Client: Which surface of the target, a YkgJ family cysteine cluster protein, does this nanobody cover? Here are the sequences.

Target: MMETWQCAKQCGACCHLDPQERPDLEDYLSHDELEQYLGMVGNDGWCVNFDQLTRQCQIYDSRPRFCCVKPDTFEQMYQISPSEFNEFAIDCCRQQITGVYGENSPEMKRYNQVIKTTR

Starting nanobody: EVQLAESGGGLVEPGGSLRLSCAASGRTISVYSMGWGRQAPGKQRELVATISIYGSTDYVDSVKGRFTISRDNAKNTVYLQMNSLKPEDTAVYYCNAKLLIVPLGPLDSWGQGTQVTVSS

Here is the predicted structure of the unmutated complex.
């Protein structure tokens, strides 16, 4: 079965920014990016720009690069080549959804359906 | 994906020393936070030492001052120097590689493990 990474609408898992779940964050972000990241973390661990009712990012078109799941960003930040992007992005999204919502959550089921391909 | 192969385990008397090695392949470890975990029979695996991508180290209290983690990115290898070994250190020791993809969850990779036995 071939799976192709896609963002599931109204998922929101990547907007759960709690730094306690991301050790060594300062090793991957510049000083300015780390300040921006920490400034986005709400008191409940969710990004202040994430609307929890609609499950949408209010600044989607102007997201910092560290919020972008794209081949270029993965290459620049993590040395993940474009040919490796699909596998890494899927694995990372599943791990984040598991941590936020649970492995058997409706969010995981929707994500797994979105990335499936029959071709 | 990064593959991890541990070596250097064995049988040692209390107070002895061992040096574990973790050879990585498939990807360079330069962007990974590395670590060593251990699992004694009937217990859950626990991380005992970690080393960040820039070399910052952390240890659980039970091994502080006795164990030293190090990395050699040029050889794609991580080490655990274990001194003053005690019977309670008996466990299978696993190498760990963690890649943090901000805003997503971290990716964890574990090796197959190497047995360390400390007996009088």
């Amino acid at each position: 079965m071939m799976e192709t990474w896609q963002c599931a609408k109204q998922c929101g898992a990547c907007c759960h920014l709690d730094p306690q779940e991301r050790p060594d964050l300062e090793d991957y972000l510049s000083h300015d990016e780390l300040e921006q990241y920490l400034g986005m973390v709400g008191n409940d661990g969710w990004c202040v720009n994430f609307d929890q009712l609609t499950r949408q990012c209010q600044i989607y078109d102007s997201r910092p690069r560290f919020c972008c799941v794209k081949p270029d960003t993965f290459e620049q930040m993590y040395q993940i080549s474009p040919s490796e992007f699909n596998e890494f992005a899927i694995d990372c999204c599943r791990q984040q959804i598991t941590g936020v919502y649970g492995e058997n959550s409706p969010e995981m089921k929707r994500y797994n359906q979105v990335i499936k391909t029959t071709r | 994906e990064v593959q991890l192969a541990e070596s250097g385990g064995g049988l040692v008397e209390p107070g002895g020393s061992l040096r574990l090695s973790c050879a990585a392949s498939g990807r360079t470890i330069s962007v990974y936070s590395m670590g060593w975990g251990r699992q004694a029979p009937g217990k859950q695996r626990e991380l005992v030492a970690t080393i960040s991508i820039y070399g910052s180290t952390d240890y659980v209290d039970s091994v502080k001052g006795r164990f030293t983690i190090s990395r050699d990115n040029a050889k794609n290898t991580v080490y655990l120097q274990m001194n003053s070994l005690k019977p309670e250190d008996t466990a299978v020791y696993y190498c760990n590689a963690k890649l943090l993809i901000v805003p997503l969850g971290p990716l964890d990779s574990w090796g197959q493990g190497t047995q360390v036995t400390v007996s009088s």

Consultant: It covers a largely helical surface. Binder CDR3 lies on a hydrophobic patch that includes target L25, F66, F74, Y78 and C92, while CDR1 and CDR2 reach acidic target residues D24, D27 and E84. Numbering is sequential along each chain, with no antibody scheme. All structures and binding effects here are model predictions, and experiments might disagree.

Client: Each round builds on the incumbent, the best design so far. What is predicted for S to A at position 33, L to F at 104 and L to I at 107?

Consultant: Complex formation is predicted to be about the same, so the starting design stays. Binder A33 loses serine's hydrogen bond to target D24, and I107 keeps target F88 and C92 but loses D91. The larger F104 holds target V69, C92 and C93, adding C14, Q96 and a backbone hydrogen bond to R22. Gains and losses may cancel.

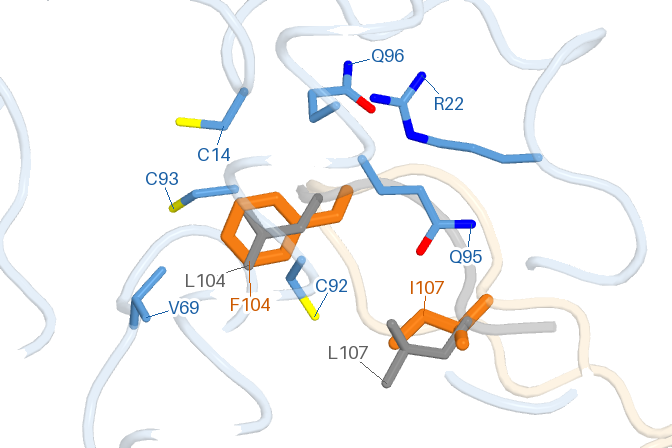
L to F at position 104 and L to I at 107 near target C14, V69 and C92, with old side chains gray, new ones orange and target residues blue. Throughout, dashed lines are the polar contacts of just the one model drawn; a bond that most other predictions lack is treated as absent in the text.

Client: Is S to V at position 52 deleterious?

Consultant: Yes, it is predicted to be, and the model finds no reliable pose. Binder S52, in CDR2, only grazes target D27, so lost contacts explain little. A branched, nonpolar group may sit poorly beside that carboxylate.

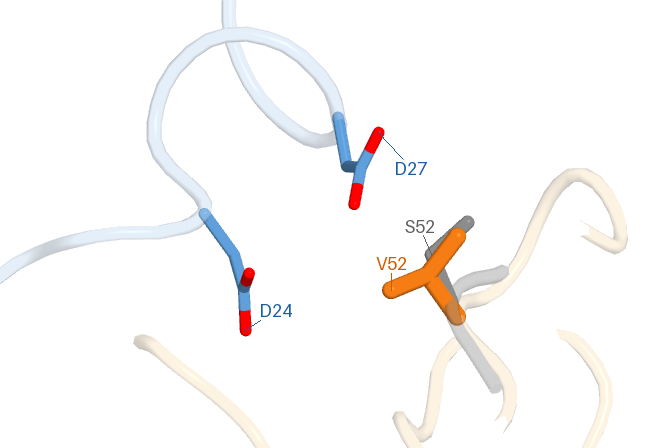
S to V at position 52, with target D24 and D27.

Client: Do Y to F at position 32, Y to R at 54 and G to D at 105 improve complementarity?

Consultant: No, predicted binding worsens greatly, with no dependable placement. In the incumbent, binder Y54 rests on target D27 and hydrogen-bonds to its backbone. Binder Y32 only skims target Y28 and F88, as G105 does C92 and Q96. Replacing glycine could strain CDR3, but the substitutions cannot be judged separately.

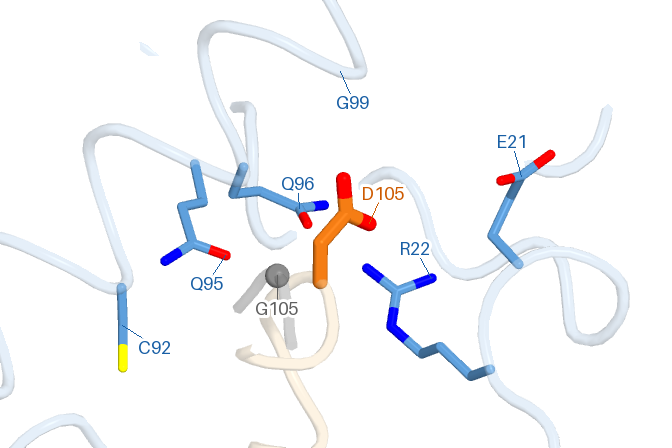
G to D at position 105, with target R22, C92, Q95 and Q96.

Client: What would you expect from I to H at position 53, L to M at 99 and V to A at 102?

Consultant: Expect weaker binding, likely, and an uncertain pose. Binder I53 lies against target D27, and L99 against Y78. Binder V102 nestles among target L25, L29, Y37 and F66, so alanine might leave a cavity, though that effect is not isolated.

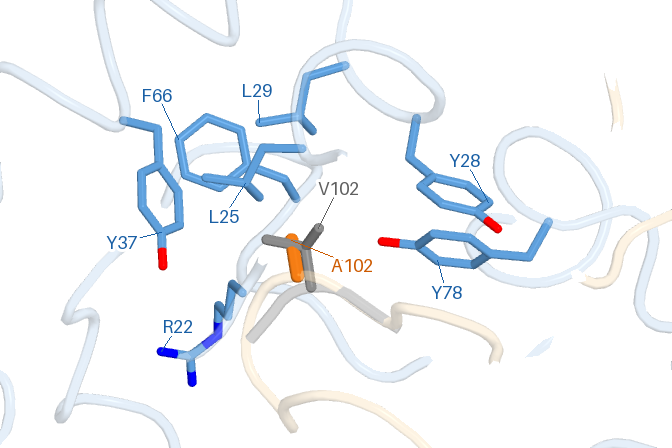
V to A at position 102, with target L25, L29, Y37 and F66.

Client: Does L to V at position 100 impair binding?

Consultant: No, predicted binding is left essentially intact, and the incumbent stays. Binder L100 touches target R22, L25 and Y28, whereas the shorter valine reaches only Y28. Binder V102 also loses target L25, while L104 gains a backbone hydrogen bond to R22, which may compensate.

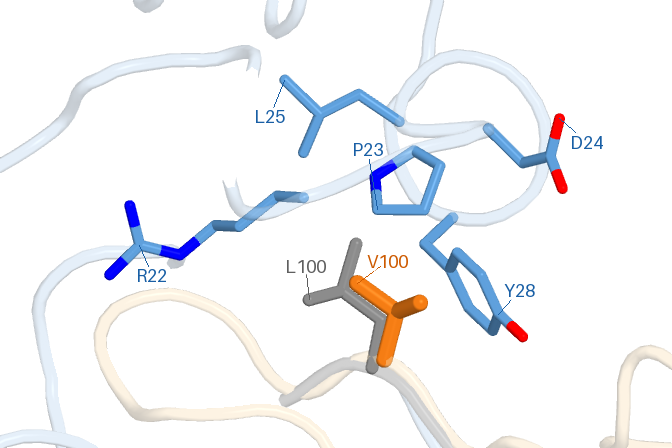
L to V at position 100, with target R22, L25 and Y28.

Client: Would Y to V at position 32, L to V at 104 and P to Q at 106 help the binder engage?

Consultant: No, they are predicted to hinder engagement severely, leaving no trustworthy pose. Binder L104 sits against target V69, C92 and C93, which valine may be too short to span. Binder Y32 and P106 hardly meet the target but could support the loops, so the cause is unresolved.

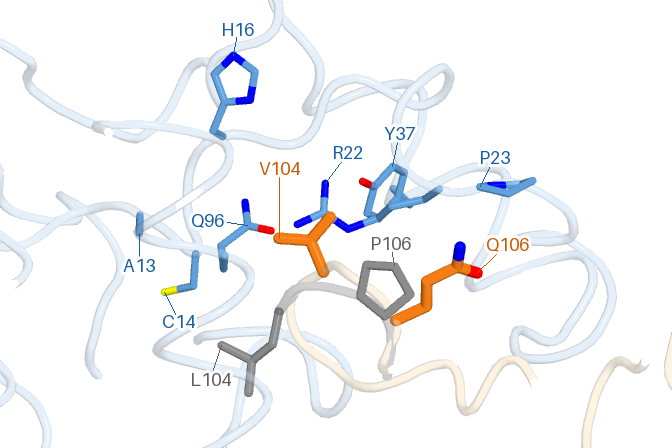
L to V at position 104 and P to Q at 106, laid onto the earlier design's pose, with target C14, R22, P23 and Q96.

Client: What is predicted for V to E at position 31?

Consultant: Complex formation is predicted to be disfavoured. Like valine, binder E31 contacts target Q79 and makes a backbone hydrogen bond to Y28. Elsewhere, binder K98 gains target P23, but R27 and Y54 lose their hydrogen bonds to the backbones of target Y78 and D27, respectively. The new charge may unsettle the fit around it.

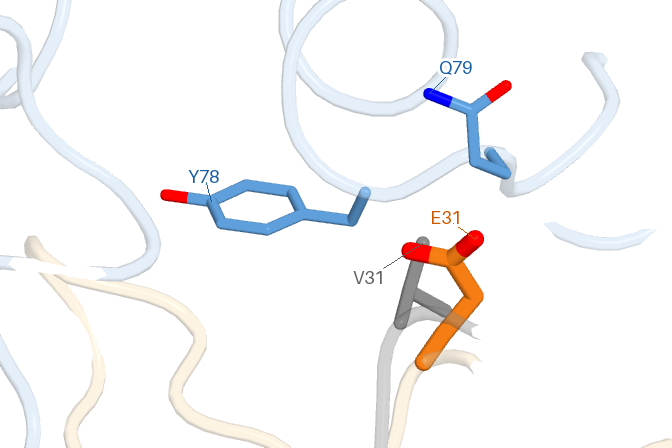
V to E at position 31, with target Y78 and Q79.

Client: Is I to Y at position 101 deleterious?

Consultant: Yes, severely so in the prediction, and no convincing complex forms. Binder I101, in CDR3, fits among target F74, Y78 and C92. Tyrosine's ring and hydroxyl are probably too bulky and polar for that pocket.

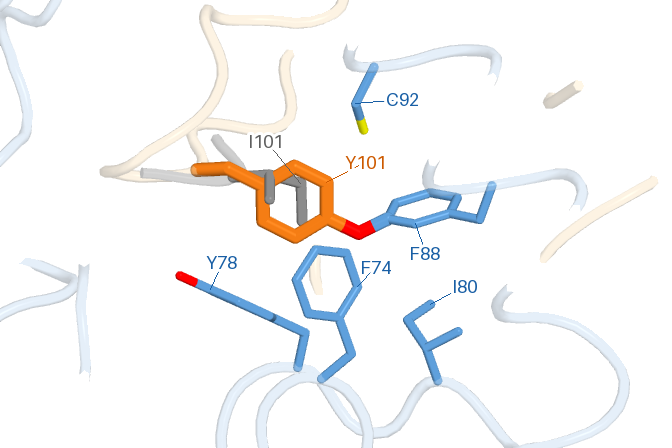
I to Y at position 101, with target F74, Y78, F88 and C92.

Client: Does I to L at position 101 improve complementarity?

Consultant: No, predicted binding worsens, though less than with tyrosine, and the pose is again unreliable. Leucine matches isoleucine in size and hydrophobicity but branches farther from the backbone. That suggests shape matters against target F74, Y78 and C92.

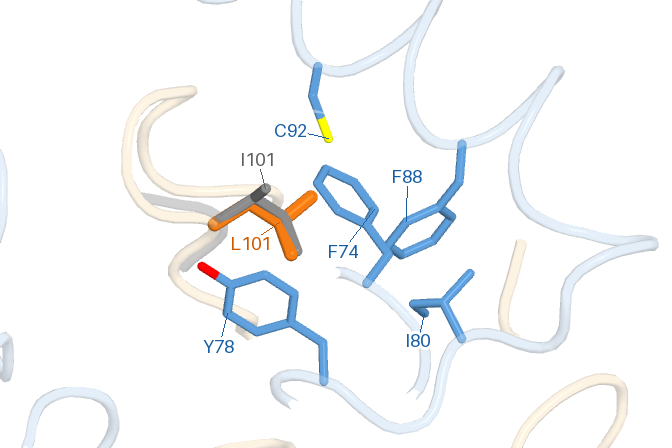
I to L at position 101, with target F74, Y78, F88 and C92.

Client: What would you expect from I to D at position 101?

Consultant: Expect much weaker binding, with no settled pose. Aspartate would put a charge in the same nonpolar pocket, probably shedding its water without finding a partner.

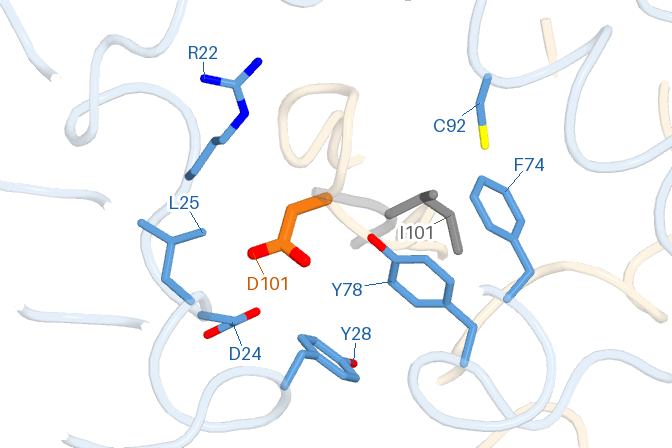
I to D at position 101, with target F74, Y78 and C92.

Client: Do I to R at position 101, V to F at 102 and P to L at 103 impair binding?

Consultant: Yes, predicted binding is heavily impaired, and the model cannot place the binder with confidence. These CDR3 residues lie on the hydrophobic patch, with binder P103 against target F66 and C67. All grow, and one becomes charged, so crowding and charge burial are plausible, without singling out any substitution.

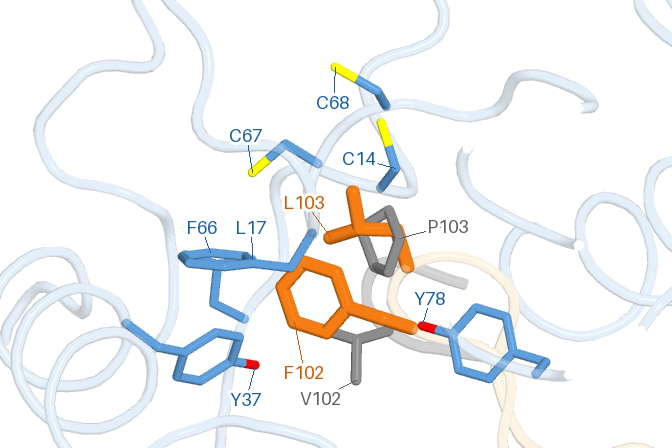
V to F at position 102 and P to L at 103, laid onto the earlier design's pose, with target Y37, F66 and C67.

Client: Would R to K at position 27, I to P at 53 and L to K at 100 help engagement?

Consultant: No, they should hinder it greatly, by the prediction, and no clear pose emerges. Binder R27 forms a salt bridge with target E84 and hydrogen-bonds to the backbones of Y78 and Q79, a network lysine may not reproduce. Proline could distort CDR2, and binder K100 would bring charge near target R22. Any of these might contribute.

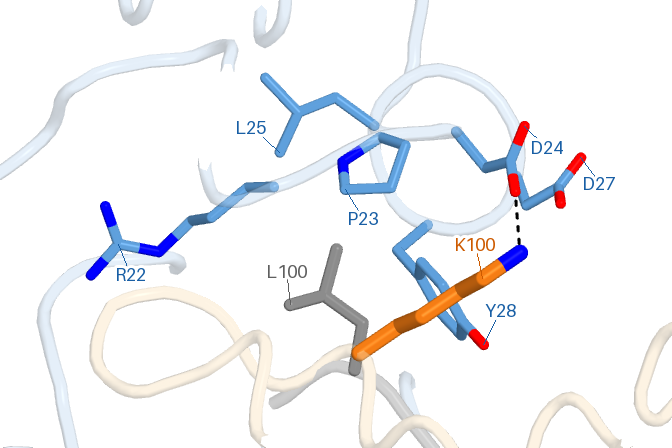
L to K at position 100, with target R22, L25 and Y28.

Client: What is predicted for I to A at position 53, Y to R at 54 and L to G at 99?

Consultant: Complex formation is predicted to be disfavoured, with the pose in doubt. Binder I53 and Y54 cover target D27, and L99 leans on Y78. Alanine and glycine remove packing surface, and glycine may loosen CDR3. Arginine's own effect is unknown.

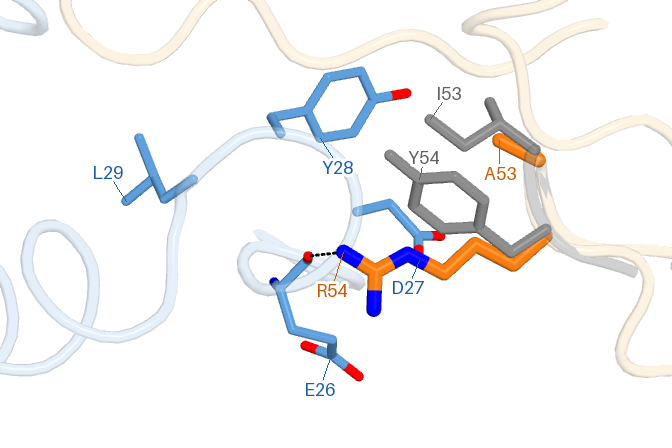
I to A at position 53 and Y to R at 54, with target E26, D27 and Y28.

Client: Is P to V at position 103 deleterious?

Consultant: No, it is predicted to be advantageous, and this becomes the incumbent. Binder V103 keeps proline's contacts with target F66 and C67 and its backbone hydrogen bond to R22, and also reaches C14. Binder I101 picks up target F88 as R27 lets it go, and L104 gains Q96 and a backbone hydrogen bond to Q95. A compact hydrophobe without proline's ring may let the loop seat more fully.

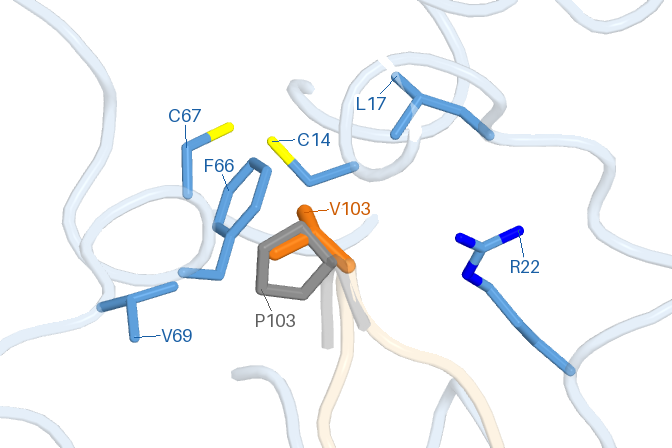
P to V at position 103, with target C14, R22, F66 and C67.

Client: Does S to P at position 33 improve complementarity?

Consultant: No, predicted binding worsens sharply, with no credible pose. In the new incumbent, binder S33 only brushes target D24 and Y28. Alanine was tolerated here alongside other substitutions, so proline's backbone constraint is a likelier cause than the missing hydroxyl.

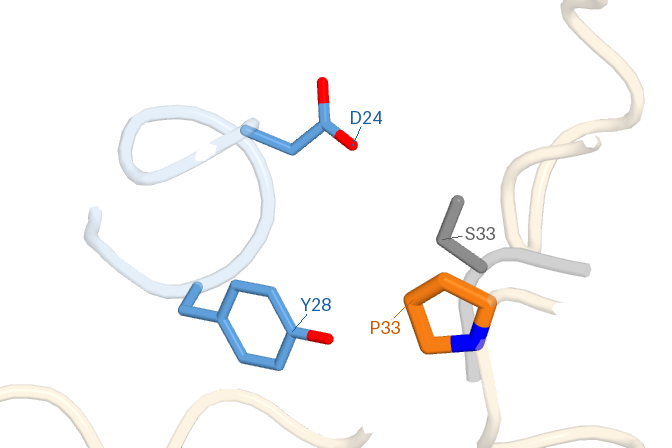
S to P at position 33, with target D24 and Y28.

Client: What would you expect from Y to K at position 54, K to E at 98 and L to I at 107?

Consultant: Expect stronger binding, probably, and all are carried forward. The contacts do not readily explain it. Binder K54 gives up tyrosine's hold on target D27, E98 sits near the like-charged D24, and I107 keeps C92 but loses F88. Binder R27 loses its hydrogen bonds to target Y78 and Q79 but regains F88, while I53 gains packing on Y28 and V102 on Y78. That repacking may outweigh the losses, but no single substitution earns the credit.

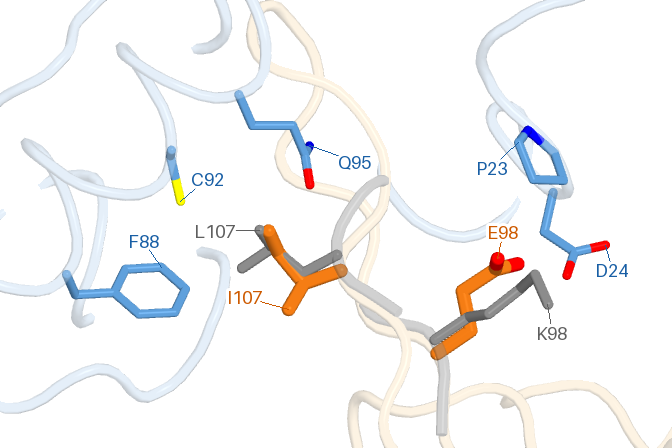
K to E at position 98 and L to I at 107, with target D24, F88 and C92.

Client: Which design is best overall?

Consultant: That one, combining V103 with K54, E98 and I107. It is predicted to bind far better than the start, and its modelled interface is moderately confident.

Final nanobody: EVQLAESGGGLVEPGGSLRLSCAASGRTISVYSMGWGRQAPGKQRELVATISIKGSTDYVDSVKGRFTISRDNAKNTVYLQMNSLKPEDTAVYYCNAELLIVVLGPIDSWGQGTQVTVSS

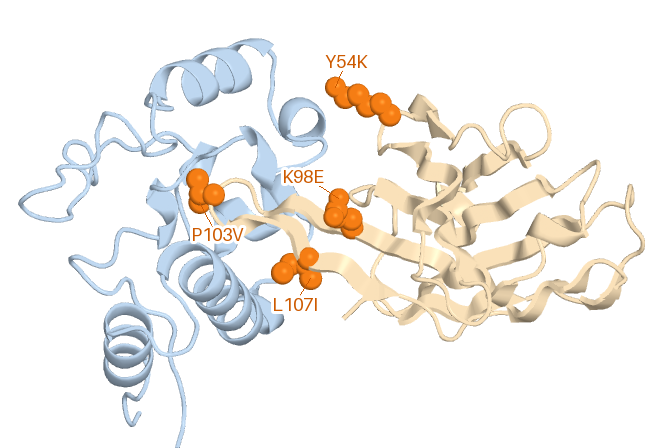
The final complex, target pale blue and binder pale orange, with side chains that differ from the start as orange spheres.

Client: So what does this target want from a binder?

Consultant: The predictions favor a closely fitted hydrophobic CDR3. They prefer isoleucine at binder 101, against target F74, Y78 and F88, and valine at 103, against C14, F66 and C67. The best design also keeps valine at 102, among target L25, L29, Y37 and F66, leucine at 104 by C92 and C93, and arginine at 27 paired with E84. There appears to be some latitude for valine at binder 100 and, with accompanying substitutions, phenylalanine at 104.

The predictions argue against charge, aromatic bulk or even leucine at binder 101, and against proline at 33, valine at 52 and glutamate at 31. Those last cases suggest caution even where a side chain has little contact with the target.